# Mutating a minibinder against a PilZ domain protein

Our target is the PilZ domain-containing protein from *Spirochaeta thermophila*.

Target sequence: MSEEARVADGRERRRFPRVSLELKVGYELAHWKEDDPAAVHHPVYVRTRDVSLGGVGLADVIHIDRHAFHQLLTGKRKVRLEIHLPGREEPLYCFARLVWGHEPEGDVVRRAGFAFIDVSPLFFHELSSFIEAHLSGKASHGERQGSGE

Starting binder sequence: QSEVERRMPRFKDFFEKRLARLEARRERAEEAGDEEEAERLEEEKRLLEKSKELMMRIFERALREEEAEQ

A model of the two together, with the target as the first chain:
């Protein structure tokens, strides 16, 4: 196949349906020994293409050099995610691992999927509440601005 | 059988396993006499149960949207 160099698609491992949702996300490389996803760092910001309760699909220009990409792909590194939910002052923080991605072009990856690592019940509650409200507003609202988003 | 019903067991299994782990931790905290930890874990269980309920609604809606997109 002409695309053998591409990372395998991770869709078959998903437990959670994906929702088309554009969120602002900060990402940053992390070492596996790090255990505080909320520690102050200098993340790079991108937007999601889709979100699930198990992970996010990042799109557009993702700045990850080829060496870092291979470390993520082989599971030697993880990322810190800073997930901004409209309507919340504080972002959600977590670590995540790369599960799929397009091959880098220089220091840029066009799409990549990340799965959350060891997130708390509070994280699940906040994210699920946001997604549910988004879907409810989309289905019932249509053309009016929602409840403060 | 609907698509939602076919995939629902995986959702339930995911949450049931996590809830069981929290319950085991809560029981250990009670046996150790750590009432604050036991109460904290009970609250985490409650949050996860609420997340399960919300996720079942999200799952159903997302599957219906996938079917509508054809």

Every structure here is predicted, and every change in binding is a model's estimate rather than a measurement.

## 1. L47E

We begin with L47E, which scores below the starting design, our first incumbent. Leu47, on the binder's second helix, rests against target Pro121, Leu122 and His125. The candidate has no reliable pose, so we can only infer that a negative charge is unwelcome on this largely nonpolar patch.

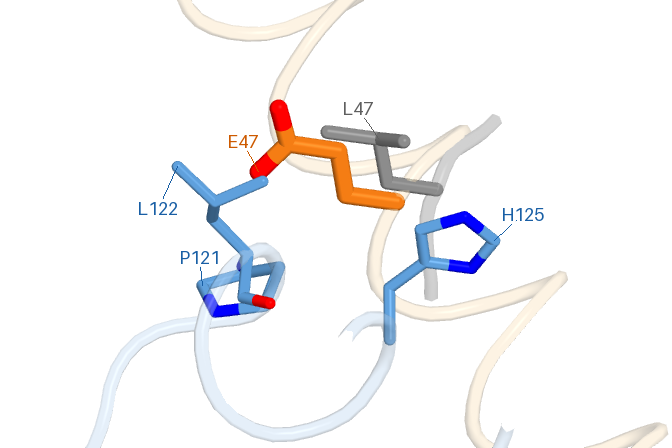
L47E is laid onto the earlier pose, with the old side chain gray, the new one orange, and target Pro121, Leu122 and His125 blue. Here and below, any dashes link polar atoms that lie close in one sampled model; the text goes by what most predictions agree on, which may be fewer bonds.

## 2. L47N

L47N is also a predicted loss. Asparagine is neutral, so charge cannot be the whole story. Its short amide may cover target Pro121, Leu122 and His125 less well than leucine does, though again the binder's placement is uncertain.

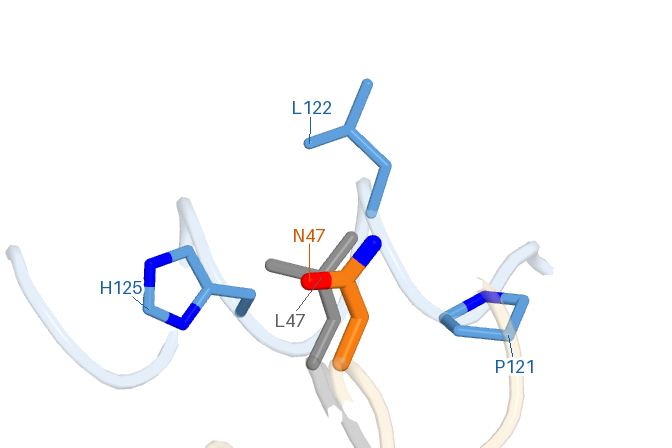
L47N appears beside target Pro121, Leu122 and His125.

## 3. L54G/R57A

The pair L54G/R57A scores below the incumbent. Binder Leu54 lies across target Ser128, Ser129 and Glu132, and binder Arg57 forms a salt bridge with that glutamate. The mutations strip away both side chains, and glycine tends to loosen helices. We have no dependable pose and cannot divide the blame.

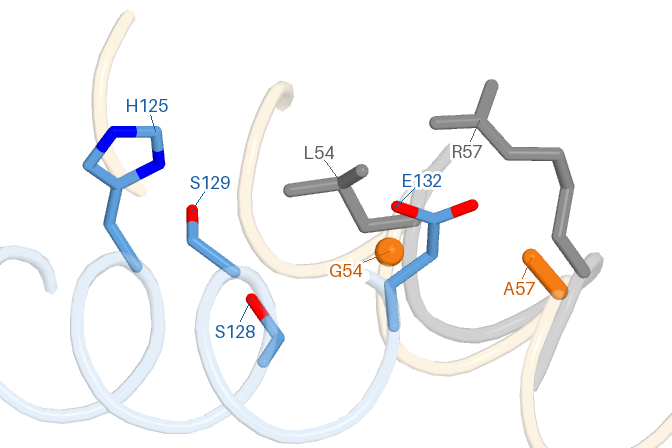
L54G/R57A is laid onto the earlier pose near target His125, Ser128, Ser129 and Glu132.

## 4. L48W/F59Y

With L48W/F59Y, we get a predicted loss. Each original side chain touches a target proline: Leu48 meets Pro121, and Phe59 meets Pro17. Tryptophan's bulk or tyrosine's hydroxyl could disturb these nonpolar contacts, but the model cannot place the candidate with confidence.

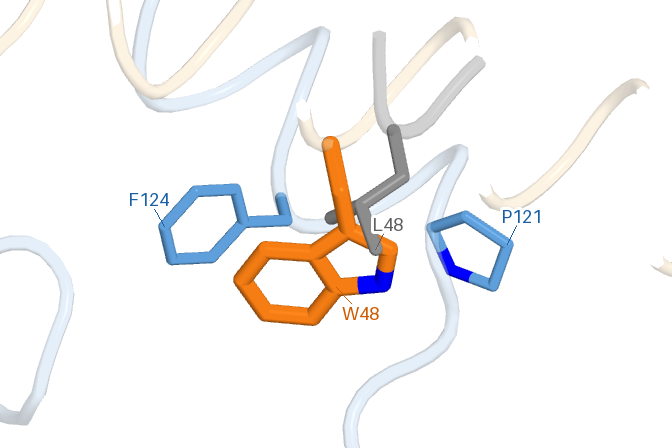
L48W is shown with target Pro121 and Phe124.

## 5. L48V

L48V also scores below the incumbent. Valine is shorter than the leucine that touches target Pro121, and it branches near the backbone, which suits helices less well. The pose is uncertain, but being hydrophobic is apparently not enough here.

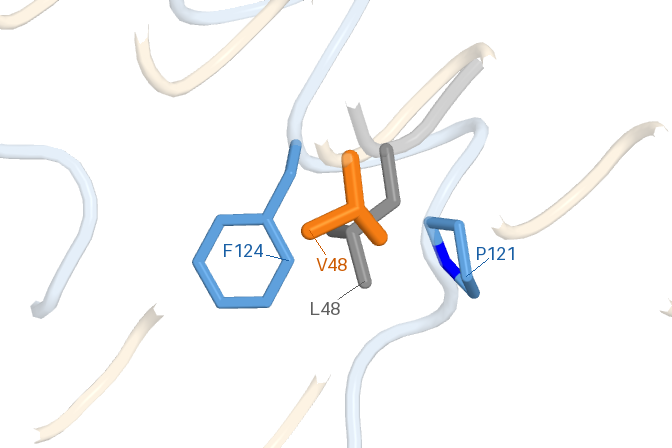
L48V sits near target Pro121 and Phe124.

## 6. R7Q

R7Q brings a large predicted gain and becomes the incumbent. Arg7, on the binder's first helix, has no steady target contact, whereas Gln7 lies against target Arg15. Removing a positive charge plausibly eases the approach to that arginine. The gain comes even though binder Ile58 loses touch with target Ser128, and binder Ala62 with target Pro17.

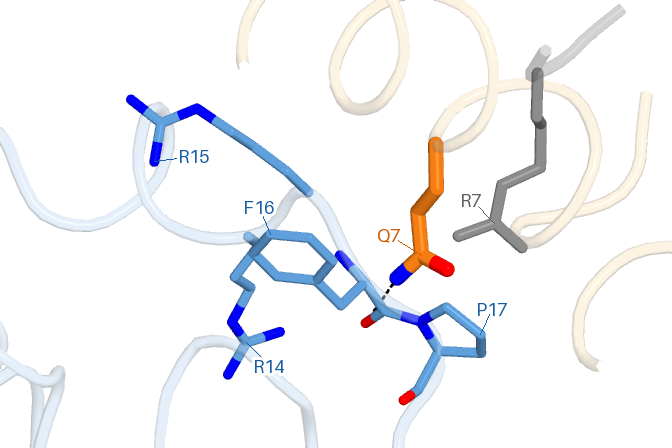
R7Q is shown by target Arg14, Arg15, Phe16 and Pro17, with the old binder laid onto the new pose.

## 7. F14N/S51D

F14N/S51D scores far below our new incumbent. Binder Phe14 contacts target Arg15, Phe16 and Phe124, while binder Ser51 touches target Phe124 and hydrogen-bonds to the backbone of His125. No trustworthy pose emerges. Losing the ring could cost packing, and a charged aspartate cannot donate a hydrogen bond as serine can. Either might be responsible.

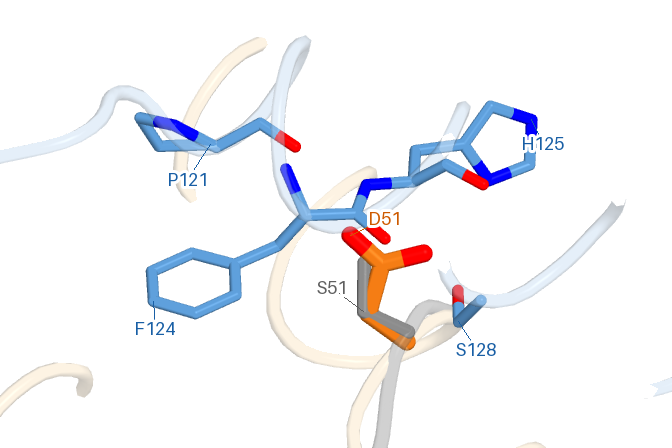
S51D is laid onto the earlier pose among target Pro121, Phe124, His125 and Ser128.

## 8. L47H

L47H gives a large predicted loss. Yet histidine touches the same target residues as leucine: Pro121, Leu122 and His125. The contacts do not explain why it fares so poorly in this binder.

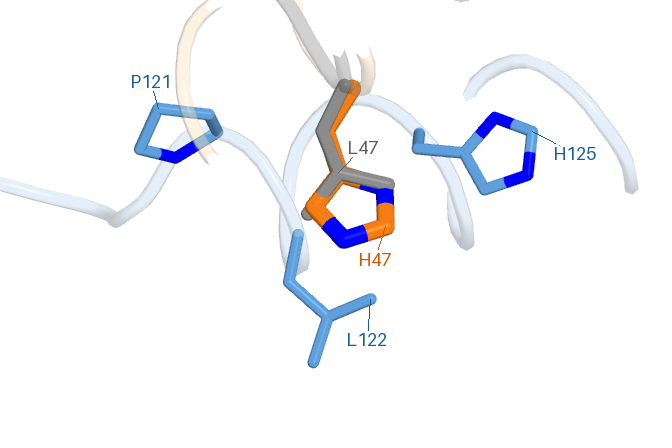
L47H faces target Pro121, Leu122 and His125.

## 9. E31R

E31R scores about level with the incumbent and is not kept. Neither side chain at this first-helix position steadily contacts the target, which probably explains why reversing the charge matters so little. Elsewhere, binder Leu48 picks up target Phe124, with no evident benefit.

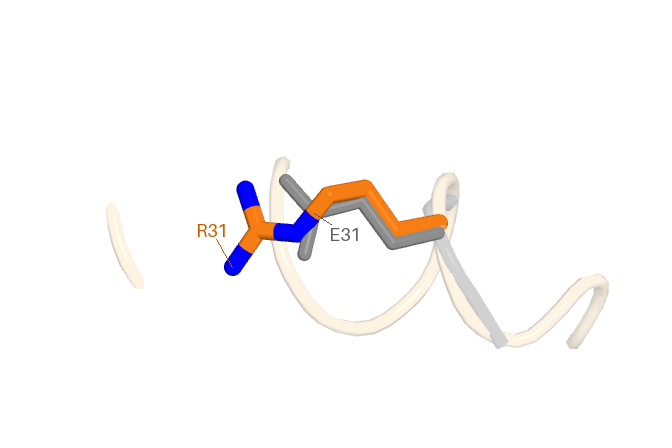
E31R has no target residue near enough to draw.

## 10. R57E

Another charge reversal, R57E, is a predicted loss. The incumbent's Arg57 leans against target Glu132, while Glu57 has no stable partner. Repulsion between the glutamates is a reasonable inference, and this time we see position 57 changed on its own.

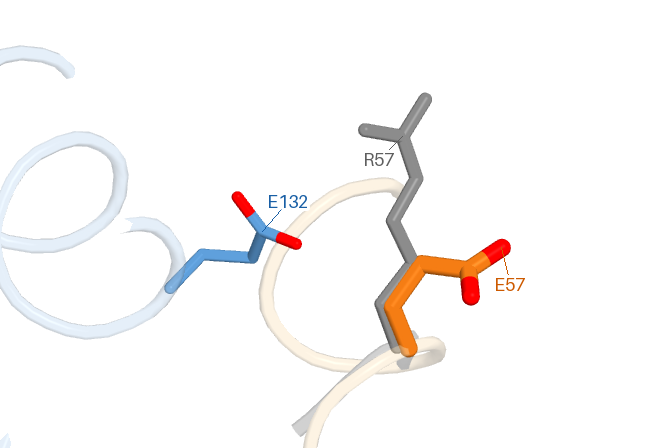
R57E is drawn with target Glu132.

## 11. E44D

E44D scores above the incumbent and is carried forward alongside R7Q. At this second-helix position, both glutamate and aspartate touch target Pro121. The charge stays and the side chain shortens by one carbon. That may be a neater fit, but the contacts show no clear cause.

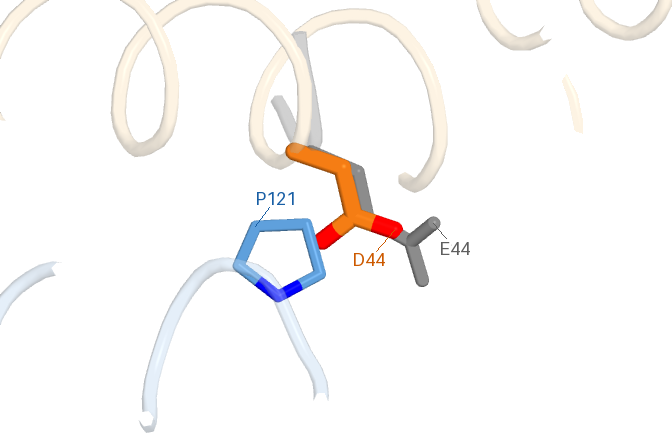
E44D lies beside target Pro121.

## 12. R10E/R18Q

R10E/R18Q scores below the updated incumbent. On the binder's first helix, Arg10 rests against target Arg15, whereas Glu10 only grazes target Arg14 and Arg15 despite its complementary charge. Binder Arg18 hydrogen-bonds to the backbone of target Val119 and touches Phe124, and Gln18 keeps neither contact.

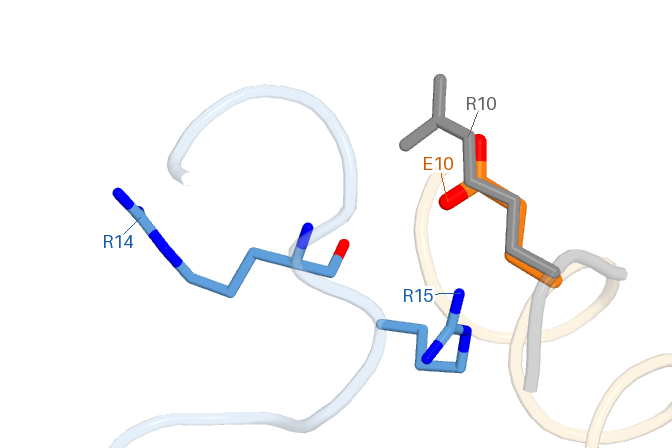
R10E appears near target Arg14 and Arg15.

## 13. R10K/R18Q

R10K/R18Q likewise yields a predicted loss. Lys10 keeps the contact with target Arg15 and adds a hydrogen bond to the backbone of target Glu12, while binder Glu3 gains a salt bridge with target Arg14. Gln18, however, again has no steady contact. Suspicion falls on the shared R18Q, perhaps because glutamine lacks arginine's reach, though neither candidate isolates it.

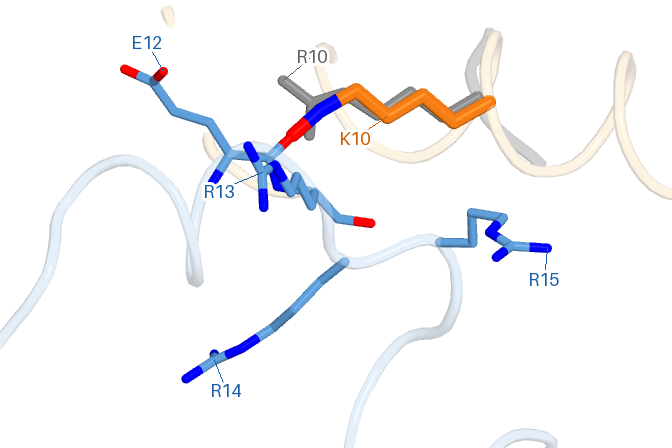
R10K is shown with target Glu12, Arg13, Arg14 and Arg15.

## 14. L48V

L48V returns, now on top of R7Q/E44D, and scores far below the incumbent. Here Leu48 only brushes target Pro121 and Phe124, while Val48 does sit against Pro121, so contacts do not account for the loss. Valine's weaker preference for helices is one possible reason.

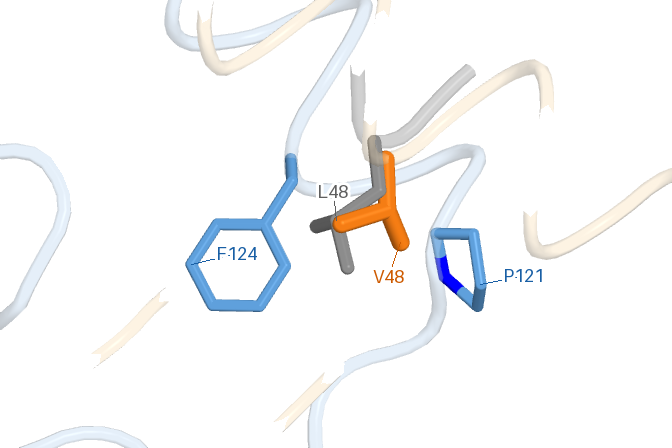
L48V is seen against target Pro121 and Phe124.

## 15. F11Y/R61K

For F11Y/R61K, the predicted loss is large. Binder Phe11 meets target Phe16, and binder Arg61 lies against target Leu135 and hydrogen-bonds to its backbone. The added hydroxyl may be awkward to accommodate, or lysine may fail to reproduce arginine's bonding. Without a reliable pose, both remain guesses.

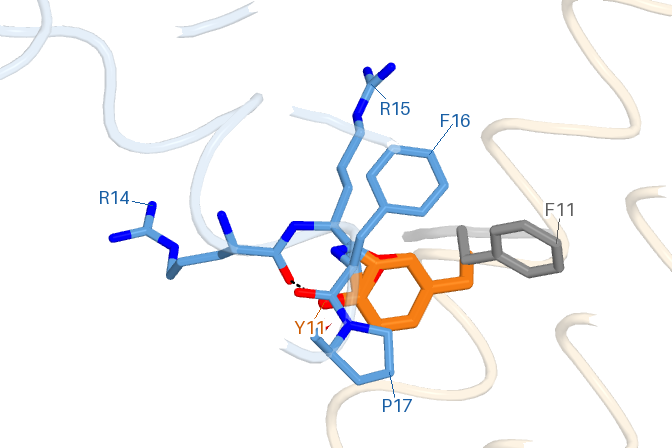
F11Y appears alongside target Arg14, Arg15, Phe16 and Pro17.

## 16. F11Q/L47H

F11Q/L47H scores far above the incumbent and replaces it. Gln11 keeps the contact with target Phe16 and adds Arg15. His47 retains target Pro121, Leu122 and His125, and now hydrogen-bonds to His125.

Other contacts shift too. Binder Phe59 gains target Phe16, and binder Ala62 regains target Pro17. Binder Arg10 and Phe14 let go of target Arg15, and Phe14 also leaves target Phe16.

Remember that L47H alone is a large predicted loss in candidate 8, which lacks both E44D and F11Q. Perhaps the new surroundings let histidine bond usefully, or perhaps Gln11 outweighs its cost. We can credit only the pair.

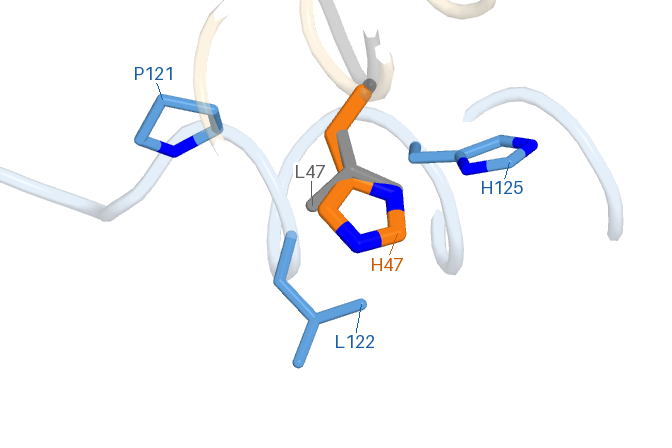
L47H is drawn among target Pro121, Leu122 and His125.

## 17. I58E

I58E produces a large predicted loss, so the incumbent stays. Ile58, on the binder's second helix, nestles among target Pro17, Ser128, Ile131, Glu132 and Leu135. The candidate's pose is unresolved, but glutamate would presumably bury a charge among nonpolar groups, right beside another acid.

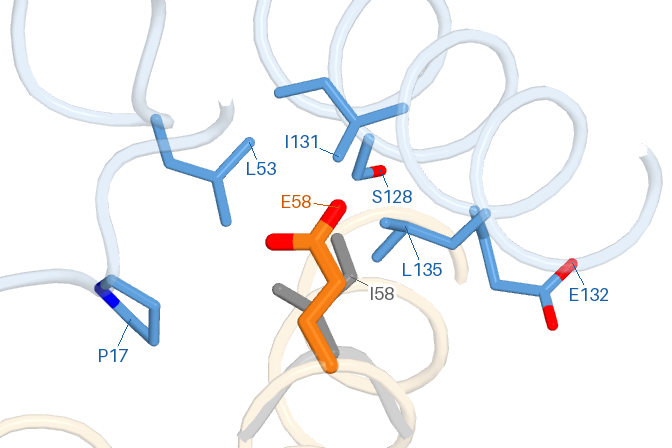
I58E is laid onto the earlier pose amid target Pro17, Leu53, Ser128, Ile131, Glu132 and Leu135.

## What the predictions favor

The best design overall is candidate 16, carrying R7Q/F11Q/E44D/L47H. It scores far above the start, and its interface is predicted with confidence.

Final binder sequence: QSEVERQMPRQKDFFEKRLARLEARRERAEEAGDEEEAERLEEDKRHLEKSKELMMRIFERALREEEAEQ

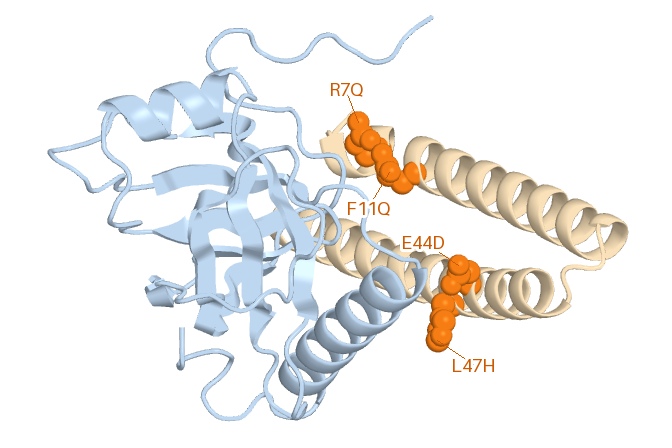
The final complex shows the target in pale blue and the binder in pale orange, with side chains that differ from the start as orange spheres.

So what does this target want? Opposite its Arg15 and Phe16, the predictions favor neutral, polar glutamine at binder position 7. They also favor Gln11 together with His47, which hydrogen-bonds to target His125. Around target Pro121, they prefer a short aspartate at binder position 44 and leucine at 48.

The binder's second helix carries most of the modelled interface. Its nonpolar Leu54 and Ile58 cover the target helix from Ser128 to Leu135, while its Met55, Phe59 and Ala62 meet the target loops at Phe16, Pro17 and Leu53. Its small Ser51 bonds to the target backbone, and its positive Arg57 and Arg61 meet target Glu132. From the first helix, Phe15 touches target Phe16 and the long Arg18 reaches target Phe124. Of these, only Arg57 and Ile58 are tested singly, so the case for the others is less direct.

The predictions argue against acids at binder positions 47, 57 and 58, asparagine at 47, and valine at 48. They also caution against taking His47 out of context, since it is part of a predicted gain only with Gln11 and Asp44 present.